Scientist: The target is copper resistance protein CopC from Methylocystaceae: MRQTVIVALLASLYGAGGAQAHASLDHAEPRVGNTVSPAPSTVTLWFTQNIEQAFTTIAVFNSAGARVDIGGTHVSTEESRAQVRLKACPPGVYRVRWRALSVDTHKTEGSFTFVVSP

The starting minibinder is: SERERHQEMALKAFLNLVKVVLQGLDPNKDYLFILTFVAFEPDGSSRFRVRVFELVDGKWKVLQVFRITIKGDDIRIDEIPVNQ

Modelled complex:
């Protein structure tokens, strides 16, 4: 079966630029926007570039804004990976906030949600 | 210009975001991703919106929304509520 994916730009100025070495999110577990069961015990993020331990963090929040990760983001620079452990996560919506610093000193950060189903 | 550079950065960030979001989507359904410029802010930052649509019963339904903010060389990408 064939999937159609359409990618479009609206009301934007065009531009093609040289390469920039930002550590962008490559993939995540739980995946961006997914509903998962059972509740995950970790959040793991992989990046497009090697990342520095010193500034790279993950924090996870429940819908009330309370933190549910136990802190101490573990970074594997060579695997371009960061991970945190989670407390028990009842069904609900969770927000992952992350910051990454590439070895080339470019900062990226972002957030996304996942859902733990009943 | 810095504005043009931010637009180039936003395009690259958008294309990467498309790849990341697709990893969590149903491979048997159809999707539409739209990047829109929102504003250049007085502090020198540039703000963009990404809307993700799923094709449902012949109509594009908004599934997710993200905001891309670029200030200097720094990039921020936040999932935000769909409803507006």
């Amino acid at each position: 079966m064939r999937q159609t994916v359409i990618v479009a730009l609206l009301a934007s100025l065009y531009g093609a630029g040289g390469a920039q070495a930002h550590a962008s999110l490559d993939h995540a577990e739980p995946r961006v926007g997914n509903t998962v069961s059972p509740a995950p015990s970790t959040v793991t993020l992989w990046f497009t570039q090697n990342i520095e331990q010193a500034f790279t963090t993950i924090a996870v929040f429940n819908s009330a804004g309370a933190r549910v990760d136990i802190g101490g983001t573990h970074v594997s620079t060579e695997e371009s990976r960061a991970q945190v452990r989670l407390k028990a996560c009842p069904p609900g919506v969770y927000r992952v906030r992350w910051r990454a610093l590439s070895v080339d000193t470019h900062k990226t950060e972002g957030s996304f949600t996942f859902v733990v189903s009943p | 210009s810095e504005r043009e550079r931010h637009q180039e950065m936003a395009l690259k960030a958008f294309l990467n975001l498309v790849k990341v979001v697709l990893q969590g989507l149903d491979p048997n359904k159809d999707y539409l991703f739209i990047l829109t410029f929102v504003a250049f802010e007085p502090d020198g930052s540039s703000r963009f919106r990404v809307r993700v649509f799923e094709l449902v019963d012949g109509k594009w339904k908004v599934l997710q929304v993200f905001r891309i903010t670029i200030k200097g060389d720094d990039i921020r990408i936040d999932e935000i509520p769909v409803n507006q």

All structures and changes in binding here are computed, not measured.

The first variant puts isoleucine in place of the binder's Glu8 and Val18, and arginine in place of Lys12. What happens?

Colleague: Glu8 lies against target Gly15 through Gly17, Lys12 hydrogen-bonds to target Gly18's backbone, and Val18 grazes target Val7. Predicted binding is about the same, so the starting design remains our reference for comparison. The old contacts persist, Arg12 reaches target Ala19 and Ile18 settles against Val7, apparently adding little.

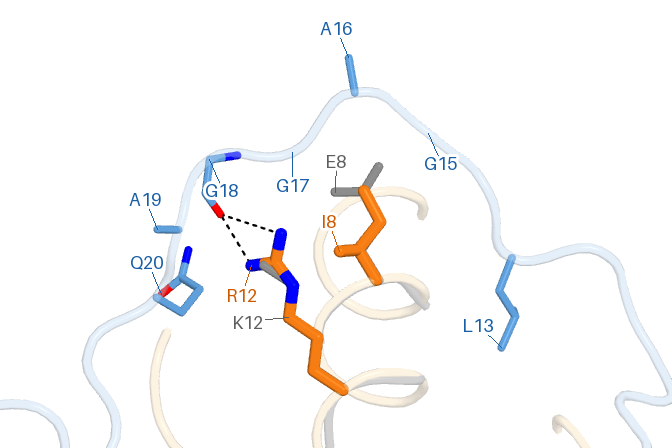
Binder Ile8 and Arg12 near target Gly15 through Ala19, with old side chains gray, new ones orange and target residues blue. Here and below, any dashes link polar atoms that lie close in one sampled model; only those that persist from model to model count as bonds in the text.

Scientist: What about tryptophan in place of Phe14 and valine in place of Pro27?

Colleague: Phe14 rests on target Val7 and Leu9, while Pro27 brushes target Gln3. The pair is computed to be neutral and is dropped. The larger ring also reaches target Ala8, but phenylalanine may already cover this nonpolar patch adequately.

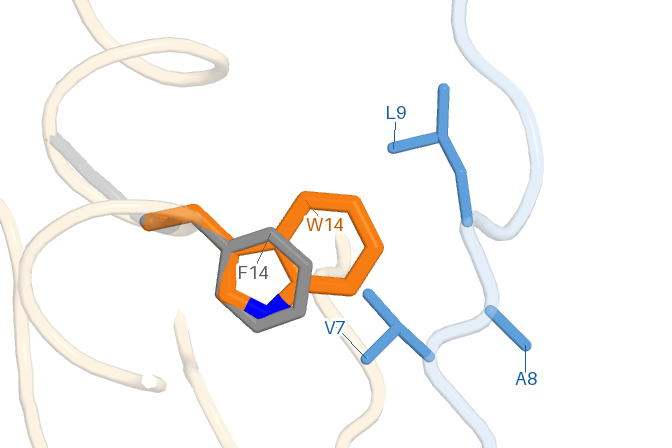
Tryptophan in place of Phe14, beside target Val7, Ala8 and Leu9.

Scientist: And tyrosine in place of Leu11, with phenylalanine in place of both Leu32 and Gln64?

Colleague: Leu11 contacts target Leu9, Leu32 contacts target Ile6, and Gln64 skims target Val32 and Gly33. This variant is a better predicted binder and becomes the reference. Tyr11 keeps Leu9, Phe32 spans target Ile6 and Ala8, and Phe64 lies against Gly33. The rings plausibly bury more surface, though none can be credited alone.

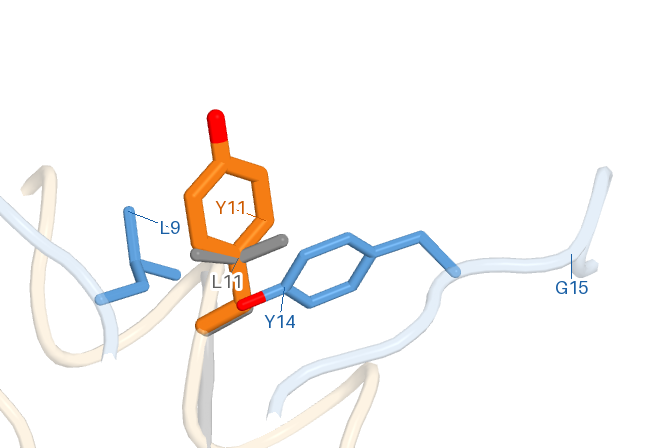
Tyrosine in place of Leu11, near target Leu9, Tyr14 and Gly15.

Scientist: How does phenylalanine in place of Gln23 fare?

Colleague: Gln23 hydrogen-bonds to target Asp26's backbone and leans on target His27, while its own backbone bonds to target Arg31. The result is a large predicted loss, so glutamine stays. Only the Arg31 bond survives, probably because a phenyl ring cannot replace the amide's hydrogen bonding.

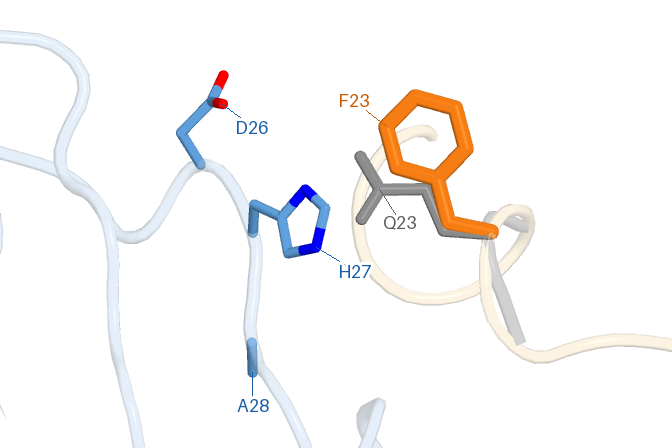
Phenylalanine in place of Gln23, near target Asp26, His27 and Ala28.

Scientist: And isoleucine in place of Val20?

Colleague: Val20, on the helix, nestles among target Leu25, Asp26 and Val32. The substitution is predicted to weaken binding and is dropped. Isoleucine loses the Val32 contact despite being larger, suggesting that its extra carbon fits poorly.

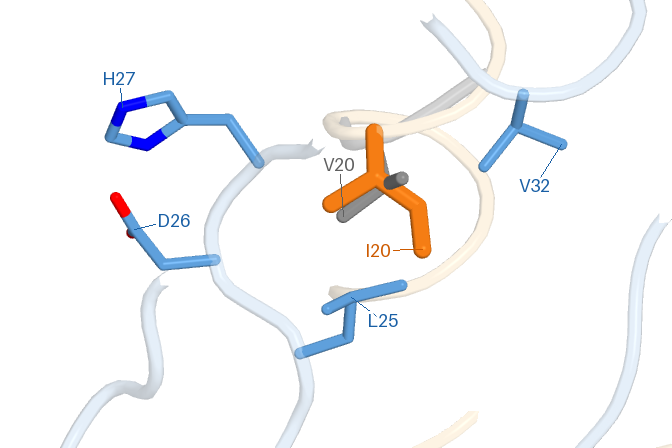
Isoleucine in place of Val20, among target Leu25, Asp26 and Val32.

Scientist: What of threonine in place of Asp30 and glutamine in place of Glu79?

Colleague: Asp30 touches target Thr4 and bonds to its backbone. Glu79 hydrogen-bonds with target Arg95, Ser111 and Thr113 and lies against Phe112. This variant is predicted to bind more tightly and becomes the reference. Gln79 keeps those contacts, while Thr30 touches Thr4 without the bond, and binder Asp26 and Lys29 lose their bonds to target Gln3. The contacts don't explain the gain.

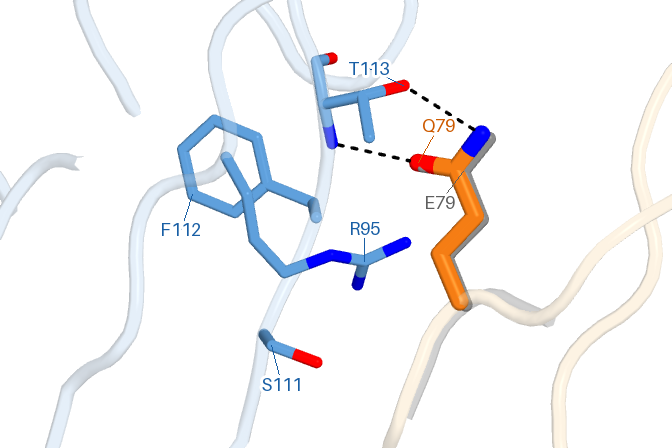
Glutamine in place of Glu79, beside target Arg95 and Ser111 through Thr113.

Scientist: What does phenylalanine in place of Leu35 do?

Colleague: In the reference, Leu35 only grazes target Ala8. Predicted binding hardly moves, so leucine stays. Phe35 makes backbone bonds with target Ala8 and Leu10 and touches Leu9, but leucine did that in the starting design, so these contacts seem not to need a ring.

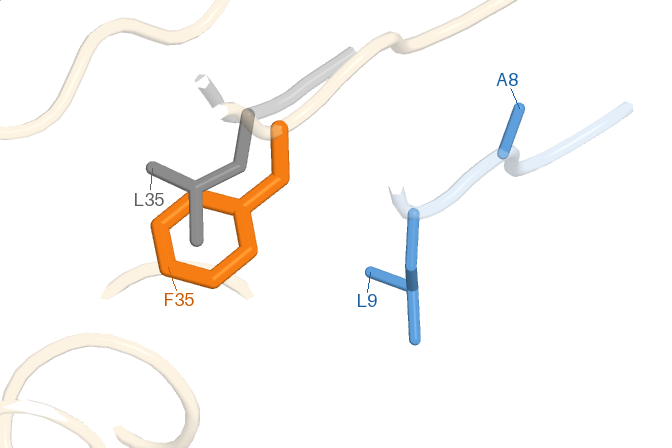
Phenylalanine in place of Leu35, beside target Ala8 and Leu9.

Scientist: Suppose we have leucine in place of Tyr11, proline in place of Lys12 and glutamine in place of Phe64?

Colleague: Tyr11 and Phe64 contact target Leu9 and Gly33 respectively, and Lys12's backbone bonds to target Gln20. The combination is computed to be unfavorable and is set aside. Leu11 still meets Leu9, but the Gln20 bond disappears and Gln64 makes only glancing contact. Proline, lacking a backbone amide hydrogen, may also disturb the helix; the effects can't be separated.

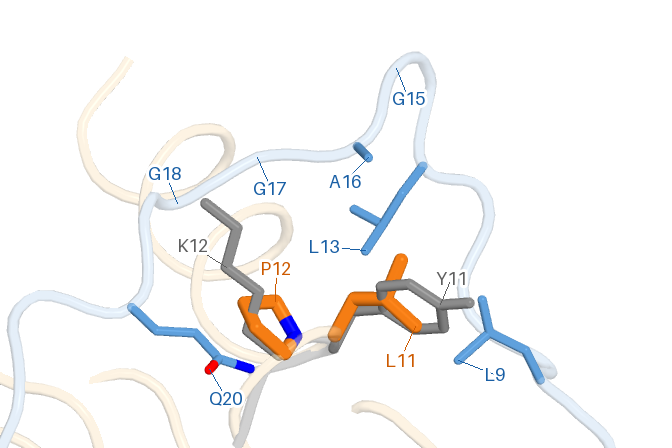
Leucine in place of Tyr11 and proline in place of Lys12, near target Leu9, Gly18 and Gln20.

Scientist: How about tyrosine in place of Asn16, serine in place of Asp78 and leucine in place of Gln79?

Colleague: Those side chains hydrogen-bond to the target at Leu25's backbone, Ser111 and Thr113, respectively. This is a far poorer predicted binder, and the reference stands. The variant can't be placed reliably on the target, so its contacts are unknown. Disrupting polar contacts on both helix and strand is a plausible cause.

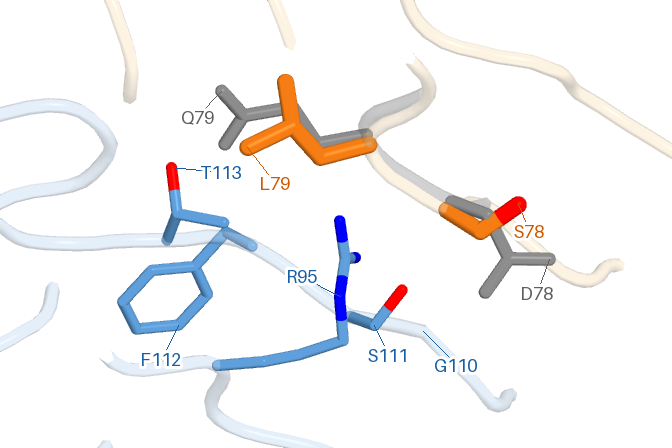
Leucine in place of Gln79 and serine in place of Asp78, overlaid on the reference pose near target Arg95, Ser111 and Thr113.

Scientist: And alanine in place of Val20, histidine in place of binder Leu25 and proline in place of Asp73?

Colleague: Val20 sits among target Leu25, Asp26 and Val32, while the binder's Leu25 has no lasting target contact. Asp73 touches target His106 and bonds through its backbone to target His22. The predicted loss is large, so none is kept. Ala20 scarcely reaches the target, and binder Asn16 and Gln23 trade their bonds to target Leu25 and Asp26 for other partners. An underfilled site at position 20 could be responsible, though the other substitutions may contribute.

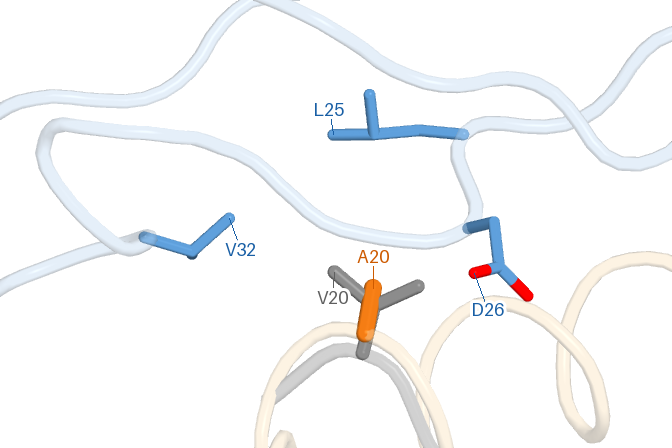
Alanine in place of Val20, near target Leu25, Asp26 and Val32.

Scientist: What comes of valine in place of Pro27 with glutamate in place of Lys29?

Colleague: Pro27 now touches target Met1 and pairs backbones with target Gln3, while Lys29 skims Gln3 and Thr4. Predicted binding is essentially unchanged, as is the reference. Val27 keeps the backbone bond and Glu29 stays peripheral, so these loop side chains seem to matter little.

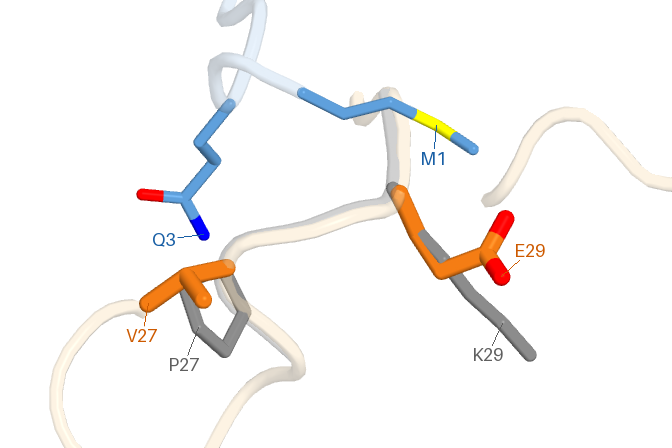
Valine in place of Pro27 and glutamate in place of Lys29, near target Met1 and Gln3.

Scientist: And arginine in place of Phe40?

Colleague: Phe40 makes no persistent contact with the target. The substitution is computed to be neutral and isn't kept. Arginine makes none either, which likely explains the indifference.

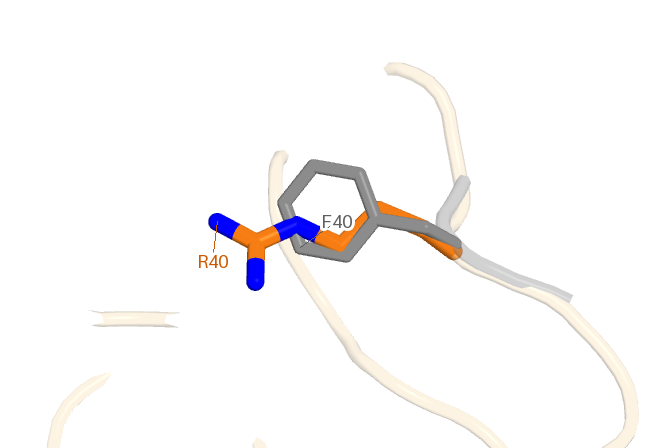
Arginine in place of Phe40, with no target residue close enough to show.

Scientist: What about glutamine in place of Gly24 and arginine in place of Tyr31?

Colleague: Gly24 brushes target Arg31 and Asn34, and Tyr31 pairs its backbone with target Thr4 and Ile6. The variant is predicted to bind far more weakly and is discarded. Gln24 meets target Arg31 and bonds to target Val32's backbone, but the new arginine loses the strand pairing. That loss may be the cause, though crowding at position 24 is also possible.

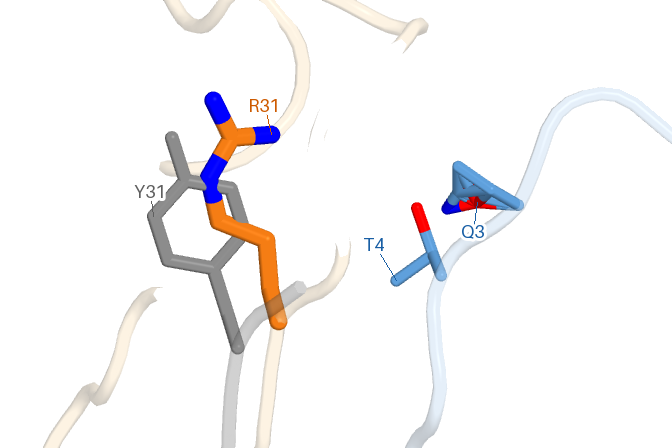
Arginine in place of Tyr31, near target Gln3 and Thr4.

Scientist: How does aspartate in place of Ile34 do?

Colleague: Ile34 has only slight contact with target Ala8. The substitution is predicted to strengthen binding, making this the reference. Asp34 touches Ala8 just as lightly, so the contacts offer no explanation.

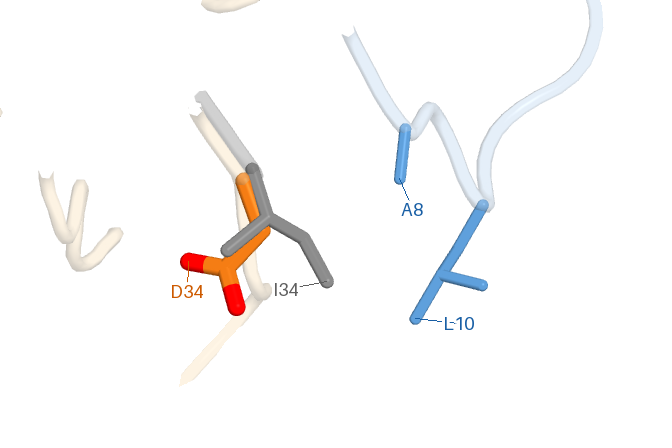
Aspartate in place of Ile34, near target Ala8 and Leu10.

Scientist: And glutamate back in place of Gln79?

Colleague: Gln79 engages target Arg95 and Ser111 through Thr113. There is no clear predicted gain or loss, so glutamine stays. Glutamate makes the same contacts, suggesting that charge matters little here and that the earlier predicted gain owed more to Thr30.

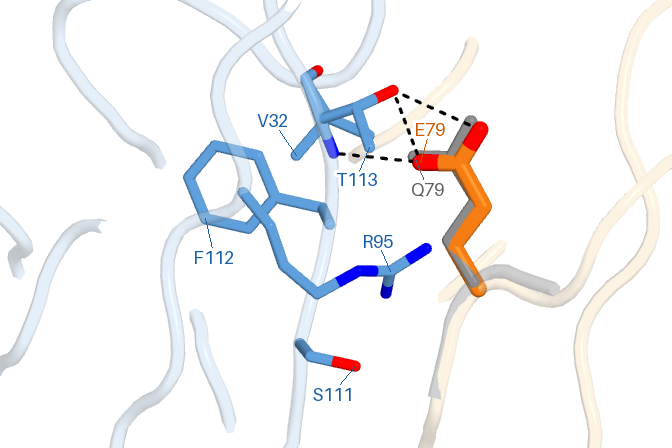
Glutamate in place of Gln79, beside target Arg95 and Ser111 through Thr113.

Scientist: What happens with tyrosine in place of Phe32 and lysine in place of Phe33?

Colleague: Phe32 covers target Ile6 and Ala8, while Phe33 pairs backbones with them and touches target Val5. Predicted binding is about level, and the reference is retained. Yet the binder shifts, and neither new residue keeps a stable target contact. The altered pose may compensate, so this doesn't show that the rings are dispensable in the original one.

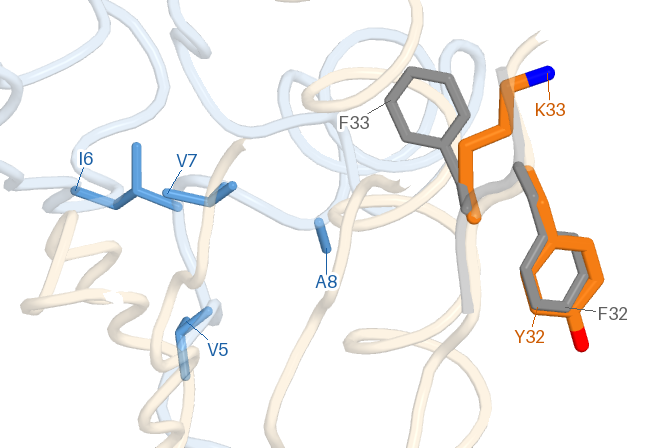
Tyrosine in place of Phe32 and lysine in place of Phe33, with target Val5 through Ala8.

Scientist: And asparagine in place of both Trp60 and Phe64, with glutamine in place of Asp73?

Colleague: Trp60 has no regular target partner, Phe64 rests on target Gly33, and Asp73's backbone bonds to target His22. The set is computed to be unfavorable and is dropped. Gln73 keeps that bond and touches target His106, but Asn64 loses Gly33. This fits a useful ring at position 64, although removing Trp60 might also unsettle the binder's fold.

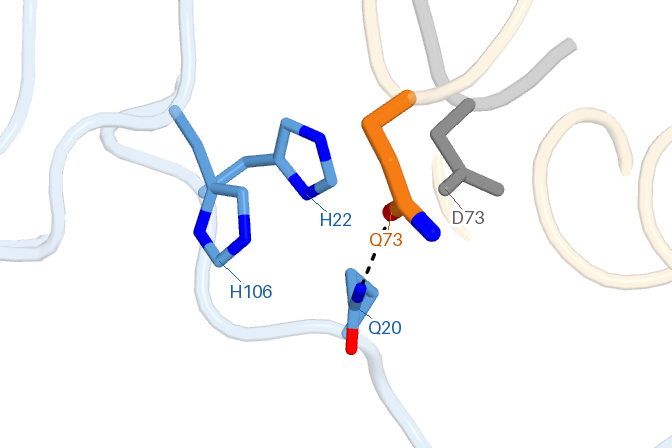
Glutamine in place of Asp73, near target Gln20, His22 and His106.

Scientist: Which design comes out best overall?

Colleague: The one carrying Tyr11, Thr30, Phe32, Asp34, Phe64 and Gln79. It is a far better predicted binder than the start, with a confidently modelled interface: SERERHQEMAYKAFLNLVKVVLQGLDPNKTYFFDLTFVAFEPDGSSRFRVRVFELVDGKWKVLFVFRITIKGDDIRIDQIPVNQ

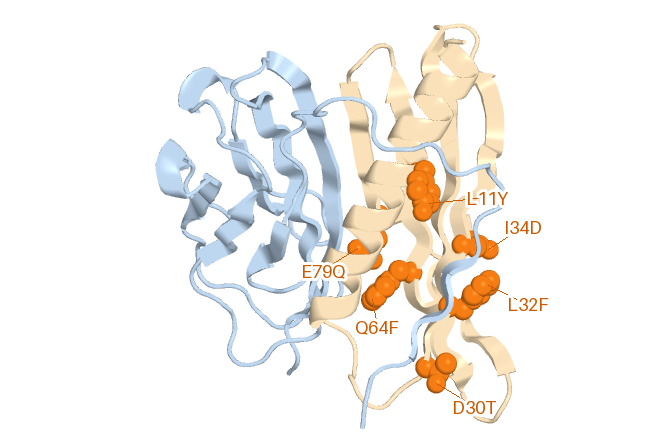
The final complex, with the target pale blue, the binder pale orange and side chains that differ from the start as orange spheres.

Scientist: So what does this target want from a binder?

Colleague: The predictions favor backbone pairing along both target Thr4 to Ala8, through binder Tyr31 and Phe33, and target Lys107 to Ser111, through binder Ile75, Ile77 and Gln79. Alongside, binder Arg76 forms a salt bridge with target Glu109, and binder Asp78 bonds to Ser111. Position 79 takes glutamine or glutamate, either of which bonds to target Thr113.

On the helix, they favor a valine-sized nonpolar residue at 20, and amides that reach the target backbone: Gln23 and, less certainly, Asn16. Aromatic residues at 11, 32 and 64 are favored as a group, against target Leu9, Ile6 and Gly33. Asp34 and probably Thr30 help for reasons the contacts don't reveal.

The predictions argue against phenylalanine at 23 and isoleucine at 20. From combined substitutions, they also suggest caution over shrinking Val20, putting proline in the helix, removing the ring at 64, or replacing Gly24 and Tyr31 together. Extra contacts alone, as with Trp14 or Phe35, need not bring a predicted gain.